Recognition of a bacterial DUF6915 protein by a nanobody

The target is a bacterial DUF6915 domain-containing protein, or possibly one domain of it: MAHPYHHAVSSARTFGGQPEEYLPIHNWFDQTKAHLPDVRHRALLHSSFGIFLCEQVFGATLTLATGRQVPVRLIGEQHVREDMGGEIPTVQDWLGDLPLRPWMTRGAARLSEEGT

The starting binder is a nanobody of 126 residues: EVQLVESGGGLVQPGGSLRLSCAASGRTSSIGAMAWFRQAPGQEREFVAGIYLSGGYTLYADSVRGRFTNSRDNSKNTLYLQMNSLRAEDTAVYYCAASSNQYVPLPSMLRTKSYWGQGTLVTVSS

Modelled complex:
């Protein structure tokens, strides 16, 4: 997958300003590359919830050098759609098929206990 | 634990050039971004130029783009600002800033936890 700079160029074309103004946001979405060896790193932030978290980290708007304000949500949606074939997956879309593991529960009793 | 020292300010005629330096010391390995800000009398401090140390990407304010150039000395954590074609409106105290947050939008360093130098005065007299 292309370096985040390509997302920054797309943001500058769509919202104005310089690509470098958008790099903090796009690099933030891709930080999970350091934690997973392949495209599955995107399960952590390339989602509607990841876009919500992006707004918590950067605020509601990015102020460009010109003073123009760009909604961070729109930048995040652009990043995720560009990486996910036009889609914005939910957490359920990413995680709904993950096997439940014993460590996910506090468990004095487990669902997989023999039922007896 | 990061200290920043600016130098290179002075008096110059319009159309002239100056080169500012910002030397970082202390725990410099934690620095993710560095930038120049400036403050003219009676004005708020404003972003001039900056760089993300990973990747080397630079951002310039519109008022200085094409006239000012950021660069960094590969041997040490020194940020330079080459200022060409200086104008009277460039007169200000220039401050160097650094952040350990590699995701900080460079202009936002003014409003976030950042390290700052004491400033260096640039006067462009007409």
């Amino acid at each position: 997958m292309a370096h985040p700079y390509h997302h920054a160029v797309s943001s500058a074309r769509t919202f104005g300003g310089q690509p470098e103004e958008y790099l903090p946001i796009h690099n933030w979405f891709d930080q999970t590359k350091a934690h997973l060896p392949d495209v599955r790193h995107r399960a952590l932030l390339h989602s509607s919830f990841g876009i919500f978290l992006c707004e918590q980290v950067f605020g509601a708007t990015l102020t460009l050098a010109t003073g123009r304000q760009v909604p961070v949500r729109l930048i995040g949606e652009q990043h995720v759609r560009e990486d996910m074939g036009g889609e914005i997956p939910t957490v359920q879309d990413w995680l709904g098929d993950l096997p439940l593991r014993p460590w996910m529960t506090r468990g004095a009793a487990r669902l997989s206990e023999e039922g007896t | 634990e990061v200290q920043l020292v600016e130098s290179g300010g002075g008096l110059v005629q319009p159309g002239g050039s100056l080169r500012l330096s910002c030397a970082a010391s202390g725990r410099t390995s934690s620095i993710g971004a560095m930038a120049w800000f400036r403050q003219a009398p009676g004005q708020e401090r404003e972003f001039v130029a900056g760089i993300y140390l990973s990747g080397g990407y630079t951002l310039y304010a519109d008022s200085v783009r094409g006239r000012f150039t950021n660069s960094r000395d590969n041997s040490k954590n020194t940020l330079y600002l080459q200022m060409n074609s200086l104008r009277a409106e460039d007169t200000a105290v220039y401050y160097c800033a650094a952040s350990s947050n590699q995701y900080v939008p460079l202009p936002s360093m003014l409003r976030t936890k950042s390290y700052w130098g004491q400033g260096t005065l640039v006067t462009v007299s007409s």

Residues are numbered sequentially along each chain, without an antibody numbering scheme. Every verdict on binding comes from a predicted score for the interface, and the structures too are computed, not measured.

The site is largely helical. From the binder's CDR3, Tyr103 lies against target Asn27, Trp28, Gln31 and Phe58, and Pro105 against target Pro24, Phe58 and Leu62. From CDR2, Tyr52 meets target Pro24, Tyr57 covers target Tyr5 and Leu23, and Leu59 rests among target Gln18, Glu20 and Glu21. In the framework, Arg65 contacts target Gln18, a loop residue, and Tyr60 makes a backbone hydrogen bond to it. Each mutant is made from the best binder so far, called the template, and compared with it.

The first mutant combines Tyr57Gln, Tyr103Leu and Pro105Tyr, and it scores far below the starting nanobody. It takes one aromatic ring from beside target Tyr5 and another from beside target Trp28, while putting a bulky ring where a compact proline meets target Leu62. The mutant cannot be placed reliably on the target, so its new contacts are unknown and no single substitution can be blamed.

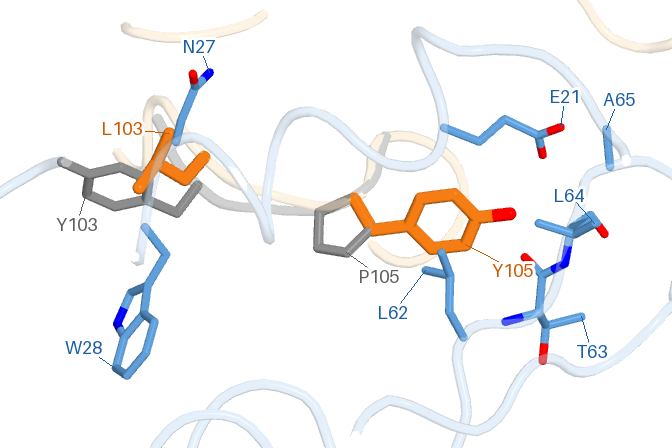
Tyr103Leu and Pro105Tyr are overlaid on the template's pose near target Asn27, Trp28 and Leu62, with old side chains gray, new ones orange and target residues blue. Throughout, dashed lines are the polar contacts of just the one model drawn; the discussion ignores those that don't recur across predictions.

Tyr103His, made alone, is strongly disfavored by the calculation. This one substitution is enough to leave the binding mode uncertain. Histidine is aromatic, but its smaller, more polar ring is probably a poor partner for the nonpolar faces of target Trp28 and Phe58.

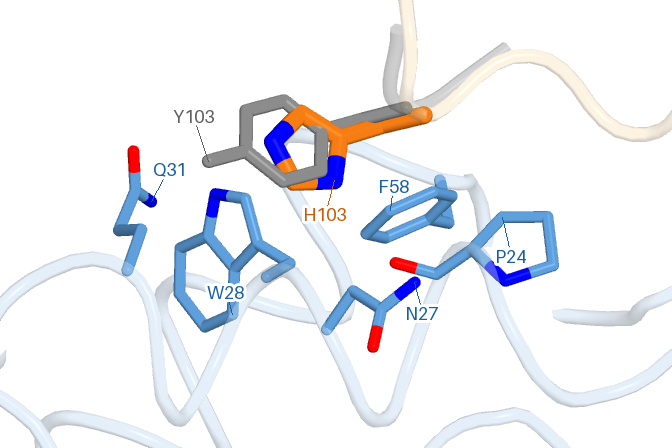
Tyr103His is shown with target Pro24, Asn27, Trp28, Gln31 and Phe58.

With Tyr57Asp, Leu59Asp and Val104Tyr, the binder is far inferior by the score. No dependable complex emerges, but the old contacts suggest two difficulties. One carboxylate would replace the ring covering target Tyr5 and Leu23, and the other would face the like charges of target Glu20 and Glu21. Binder Val104 only grazes target Pro24, and the effect of enlarging it cannot be separated from the rest.

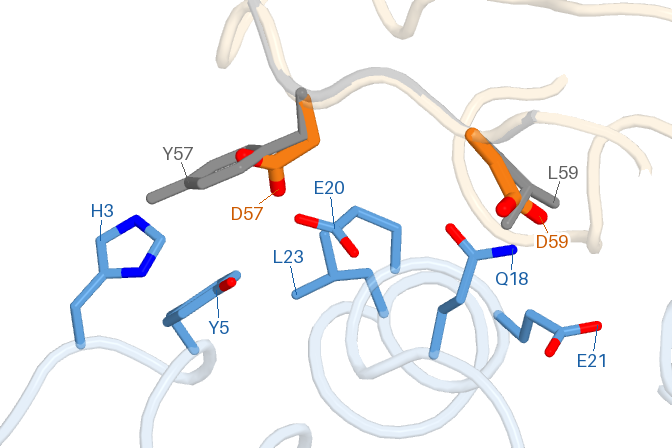
Tyr57Asp and Leu59Asp are superimposed on the template's pose beside target Tyr5, Gln18, Glu20, Glu21 and Leu23.

Tyr57Ile, Thr58Ile and Val104Phe together score far below the template. The model offers no trustworthy position for this mutant. Of the replaced residues, only Tyr57 has substantial contacts, since Thr58 merely brushes target Glu20 and Val104 is equally marginal. Loss of the tyrosine ring is a plausible cause, though added bulk at the other two positions could also contribute.

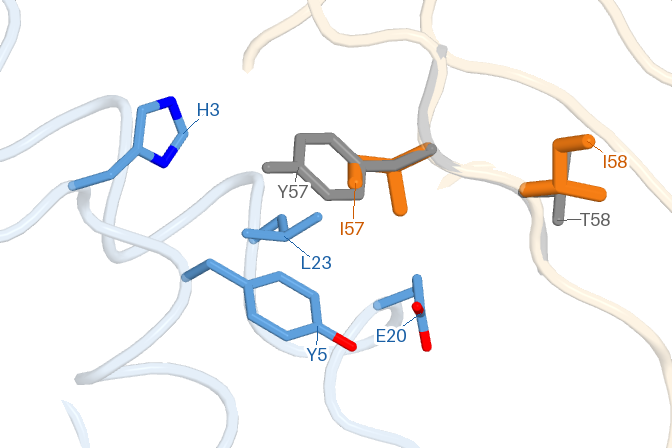
Tyr57Ile and Thr58Ile are laid over the template's pose near target His3, Tyr5, Glu20 and Leu23.

The pair Tyr103Phe and Pro107Ala is favored by the calculation. Binder Phe103 keeps the tyrosine's contacts with target Asn27, Trp28, Gln31 and Phe58, so the hydroxyl appears dispensable. Binder Ala107 reaches target Ala65, whereas the proline has no lasting partner, and binder Tyr52 gains contact with target Leu23. The benefit may come from a ring that is easier to bury, from a loop freed of a proline's constraint, or from both. This mutant becomes the template.

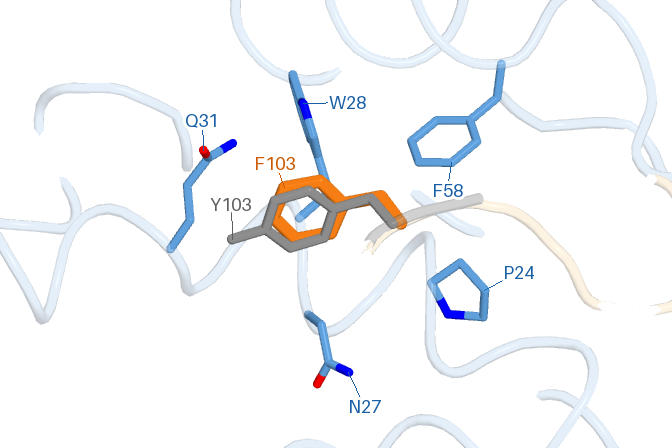
Tyr103Phe is shown among target Pro24, Asn27, Trp28, Gln31 and Phe58.

Val104Ile scores below the new template. Isoleucine, like valine, only skims target Pro24, and the contact between binder Ala107 and target Ala65 disappears. The extra carbon seems to add no useful surface and may shift the rest of the loop. Valine stays.

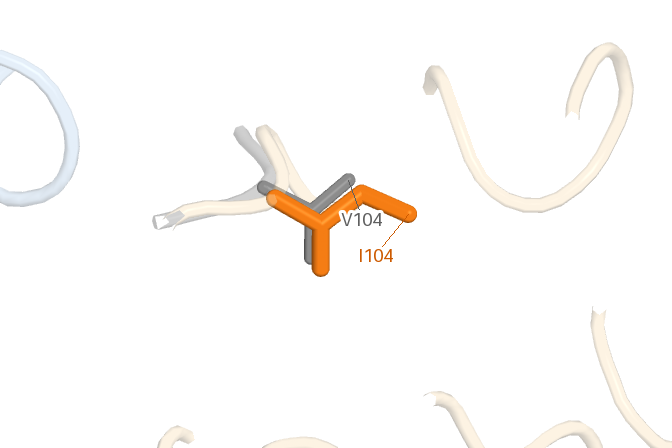
Val104Ile is shown with no target residue close enough to draw.

The calculation strongly disfavors the mutant carrying Leu59Gly, Phe103Leu and Pro105Asp. Its arrangement on the target is unresolved. Judged from the template, it strips away the side chain next to target Glu20 and Glu21, removes the ring next to target Trp28, and brings a charge to the nonpolar patch of target Pro24, Phe58 and Leu62. Any of these could be costly.

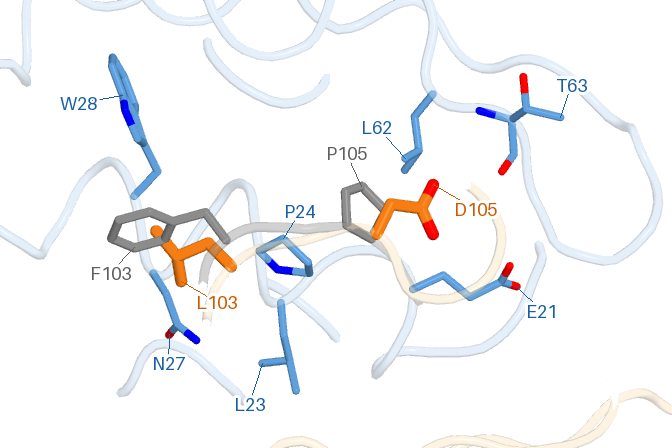
Phe103Leu and Pro105Asp are overlaid on the template's pose near target Pro24, Asn27, Trp28 and Leu62.

Gly32Ala, in CDR1, is superior by the score. Neither residue makes a persistent contact with the target, so direct contacts do not explain the gain. Alanine restricts the backbone more than glycine does and might steady the loop. The substitution joins the template.

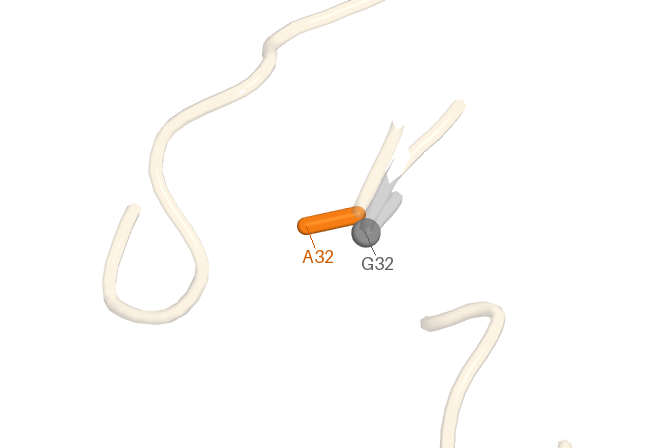
Gly32Ala is shown with no target residue within drawing distance.

A mutant with Phe103Lys, Pro105Thr and Ala107Phe scores far below this template. It yields no credible bound structure. Lysine would bring a flexible, charged chain to target Trp28 and Phe58, threonine a hydroxyl to target Pro24 and Leu62, and phenylalanine a large ring to the spot where a methyl group already reaches target Ala65.

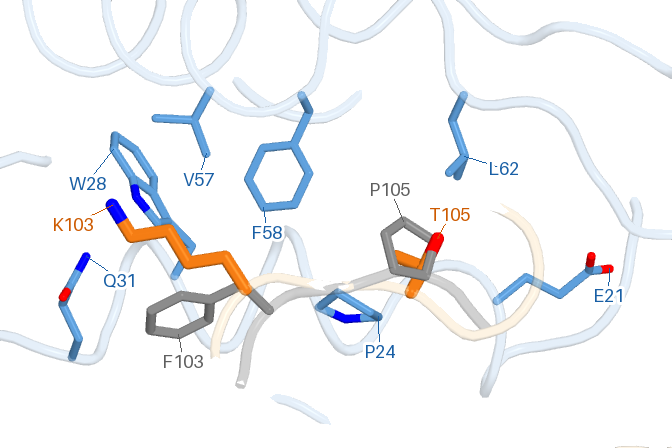
Phe103Lys and Pro105Thr are superimposed on the template's pose beside target Pro24, Trp28, Gln31, Phe58 and Leu62.

Tyr52Phe, Tyr57Pro and Arg111His give a mutant that is much inferior by the score. In the template, binder Tyr52 now hydrogen-bonds to the backbone of target Glu20 and lies against target Leu23 and Pro24; phenylalanine keeps only the contact with Pro24. Binder Pro57 retains the tyrosine's contacts with target Tyr5 and Glu20 but also loses Leu23, and binder His111 gives up the arginine's faint contact with target Thr63. The withdrawal of both CDR2 residues from target Leu23 is a likely cost, and proline may distort the backbone as well.

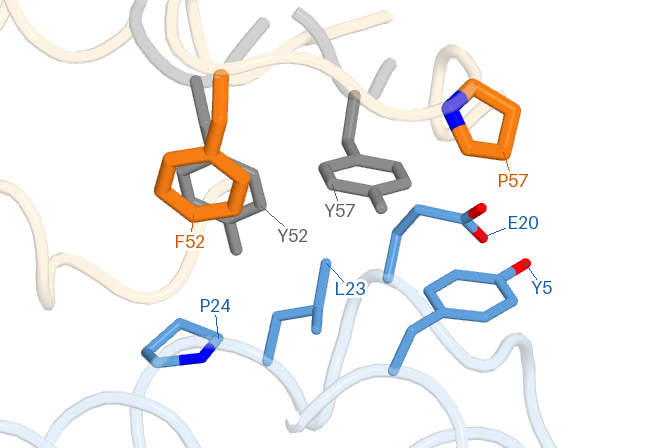
Tyr57Pro and Tyr52Phe are shown with target Tyr5, Glu20, Leu23 and Pro24.

Ser114Asn scores about level with the template. Neither side chain engages the target consistently. Elsewhere, binder Ser108 gains a hydrogen bond to the backbone of target Thr63, while binder Tyr52 loses its bond to target Glu20. These shifts may cancel or may simply matter little, and serine is retained.

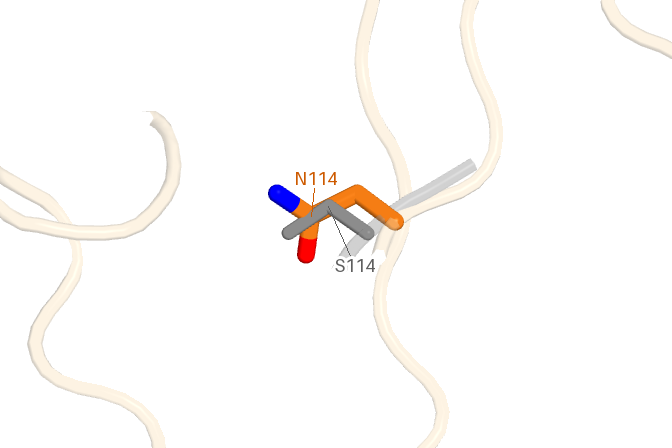
Ser114Asn is shown without target residues, none being near enough to draw.

The combination of Tyr52Val, Val104Met and Ala107Leu is heavily disfavored by the calculation. With the mutant's orientation in doubt, only the old contacts offer guidance. Valine is probably too short to cover target Leu23 and Pro24 as tyrosine does, leucine may crowd target Ala65, and methionine lengthens a side chain that has little to do with the target.

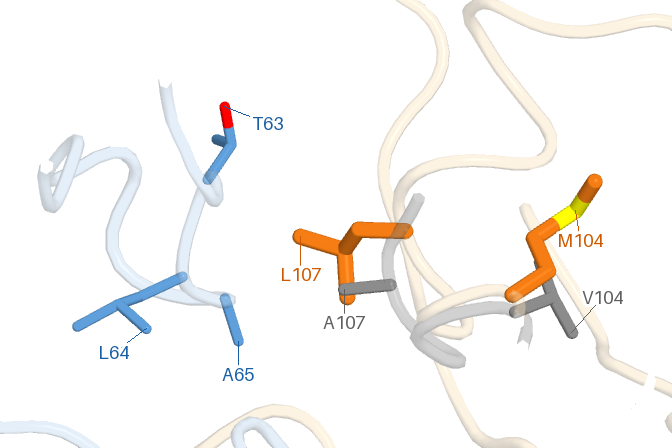
Ala107Leu and Val104Met are shown beside target Thr63, Leu64 and Ala65.

Ser54Asp, Thr58Ser and Lys113Ala together score above the template. The contacts do not account for this. Binder positions 54 and 113 have no stable target partner before or after, and Ser58 brushes target Glu20 as lightly as threonine does. The binder becomes more negative, but no mutant isolates that effect. The hydrogen bond from binder Tyr52 to target Glu20 is lost, which suggests that it is not essential. All three substitutions are carried forward.

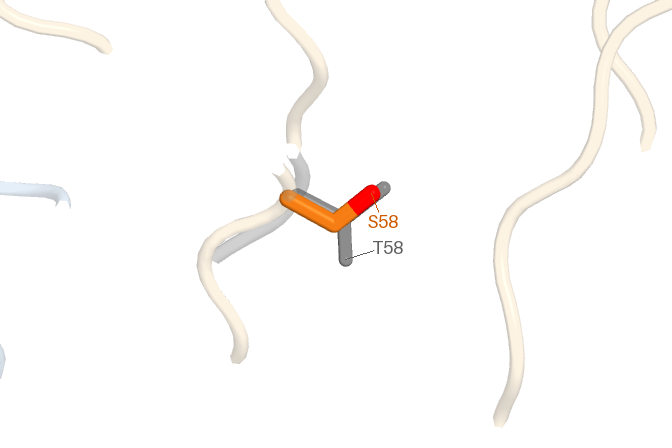
Thr58Ser is shown with no target residue near enough to include.

Against the updated template, Tyr57Lys, Ser58Asn and Phe103Asp are far inferior by the score. The prediction does not settle on a complex. Charged groups replace the rings that cover target Tyr5 and Leu23 and target Trp28 and Phe58, and the cost of removing water from such groups offers a likely explanation. The part played by binder Asn58 is unknown.

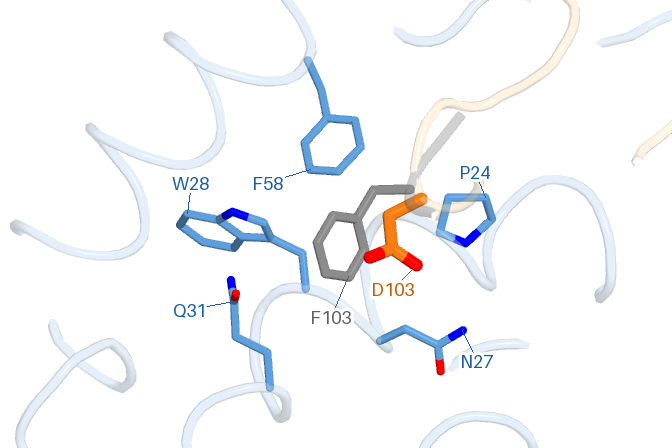
Phe103Asp is shown with target Pro24, Asn27, Trp28, Gln31 and Phe58.

The mutant bearing Tyr52Glu, Leu59Asp and Phe103Trp scores far below the template. Its modelled position is too uncertain to interpret. Glutamate would put a charge against target Leu23 and Pro24, and aspartate would again confront target Glu20 and Glu21. Tryptophan preserves aromatic character and may be too large, but it cannot be judged separately in this company.

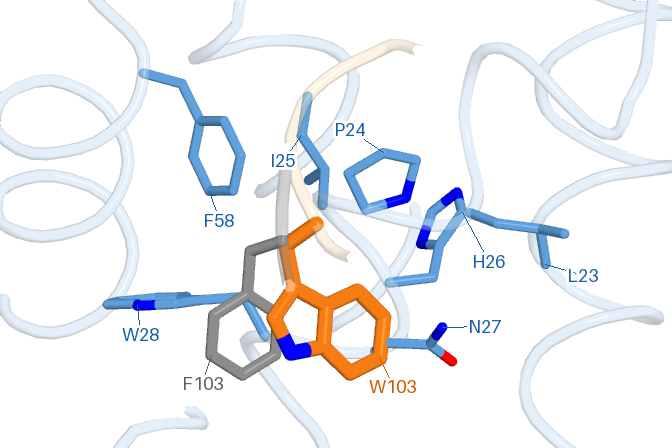
Phe103Trp is laid over the template's pose near target Pro24, Asn27, Trp28 and Phe58.

Leu59Gln on its own is strongly disfavored by the calculation. The mutant no longer has a well-defined place on the target. Glutamine might seem a natural neighbor for target Gln18, Glu20 and Glu21, but these residues carry their polar groups on hydrocarbon stems. Leucine probably rests against those stems, which would explain why a patch that looks polar in sequence prefers a nonpolar partner.

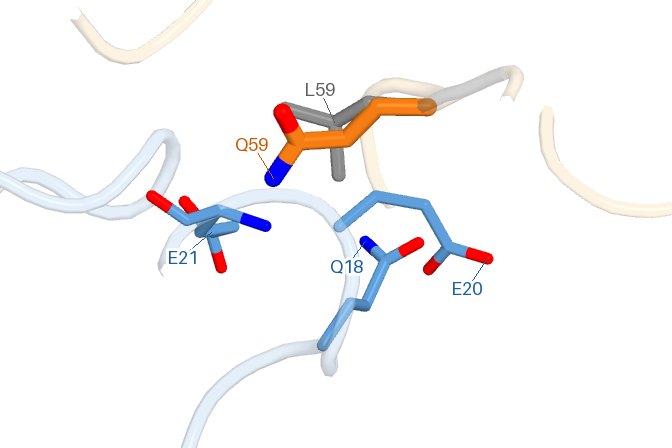
Leu59Gln is overlaid on the template's pose beside target Gln18, Glu20 and Glu21.

Ser58Gly with Phe103Tyr scores far below the template. Binder position 58 remains marginal to target Glu20, while the restored tyrosine keeps target Asn27, Trp28 and Phe58 but loses Gln31. The hydroxyl may displace the ring, although tyrosine does reach target Gln31 in the starting complex. Glycine may also loosen CDR2, and so small a change in contacts does not fully explain so large a drop.

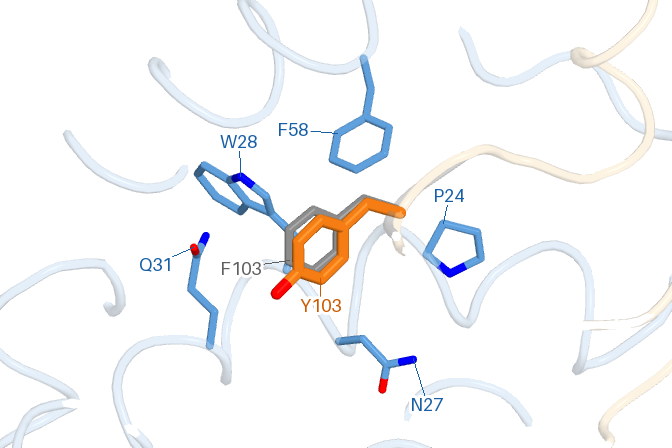
Phe103Tyr is shown among target Pro24, Asn27, Trp28, Gln31 and Phe58.

Ser58Leu, Phe103Ile and Ala107Ser make a mutant that is much inferior by the score. No reliable binding geometry is found. Branched isoleucine probably cannot match a flat ring against target Trp28 and Phe58. The added bulk near target Glu20 and the new hydroxyl beside target Ala65 may share the responsibility.

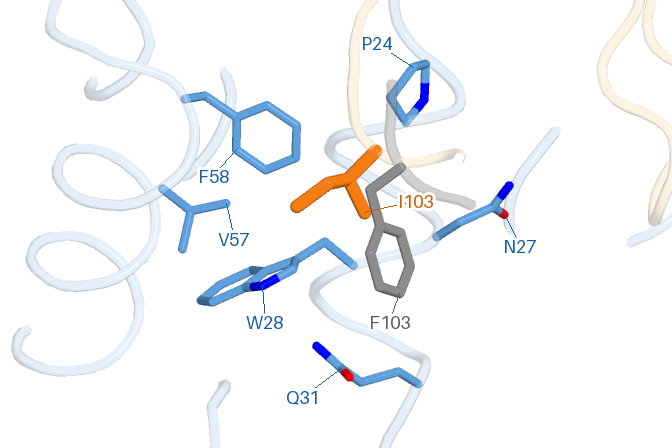
Phe103Ile is superimposed on the template's pose near target Asn27, Trp28, Gln31 and Phe58.

The best design overall carries Gly32Ala, Ser54Asp, Thr58Ser, Tyr103Phe, Pro107Ala and Lys113Ala. It scores far above the starting nanobody, and its interface is predicted with confidence. Its sequence is: EVQLVESGGGLVQPGGSLRLSCAASGRTSSIAAMAWFRQAPGQEREFVAGIYLDGGYSLYADSVRGRFTNSRDNSKNTLYLQMNSLRAEDTAVYYCAASSNQFVPLASMLRTASYWGQGTLVTVSS

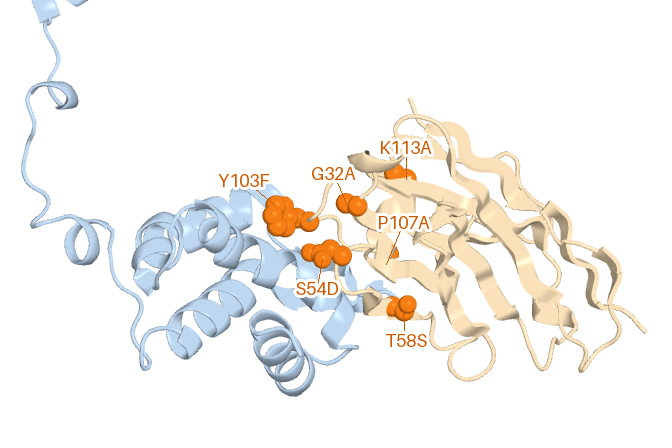
The whole final complex is shown with the target pale blue, the binder pale orange and the side chains that differ from the start as orange spheres.

For this target, the predictions favor a binder that presents aromatic and nonpolar side chains from both CDR3 and CDR2. In CDR3 they favor phenylalanine at 103 against target Asn27, Trp28, Gln31 and Phe58, proline at 105 against target Pro24 and Leu62, and a small alanine at 107 against target Ala65. In CDR2 they favor tyrosines at 52 and 57 over target Tyr5, Leu23 and Pro24, and leucine at 59 among target Gln18, Glu20 and Glu21. The framework adds Phe47 against target Ala65 and the backbone hydrogen bond from Tyr60 to target Gln18.

The clearest things to avoid are histidine at binder position 103, glutamine at 59 and, less severely, isoleucine at 104, since each lowers predicted binding on its own. Charges on the main contact positions, loss of either CDR2 tyrosine, replacement of Pro105, aliphatic residues at 103 and bulk at 107 are also disfavored, though only as parts of combinations. The favored mutants all preserve the main nonpolar contacts, and pair a modest trimming of side chains at the interface with changes outside it.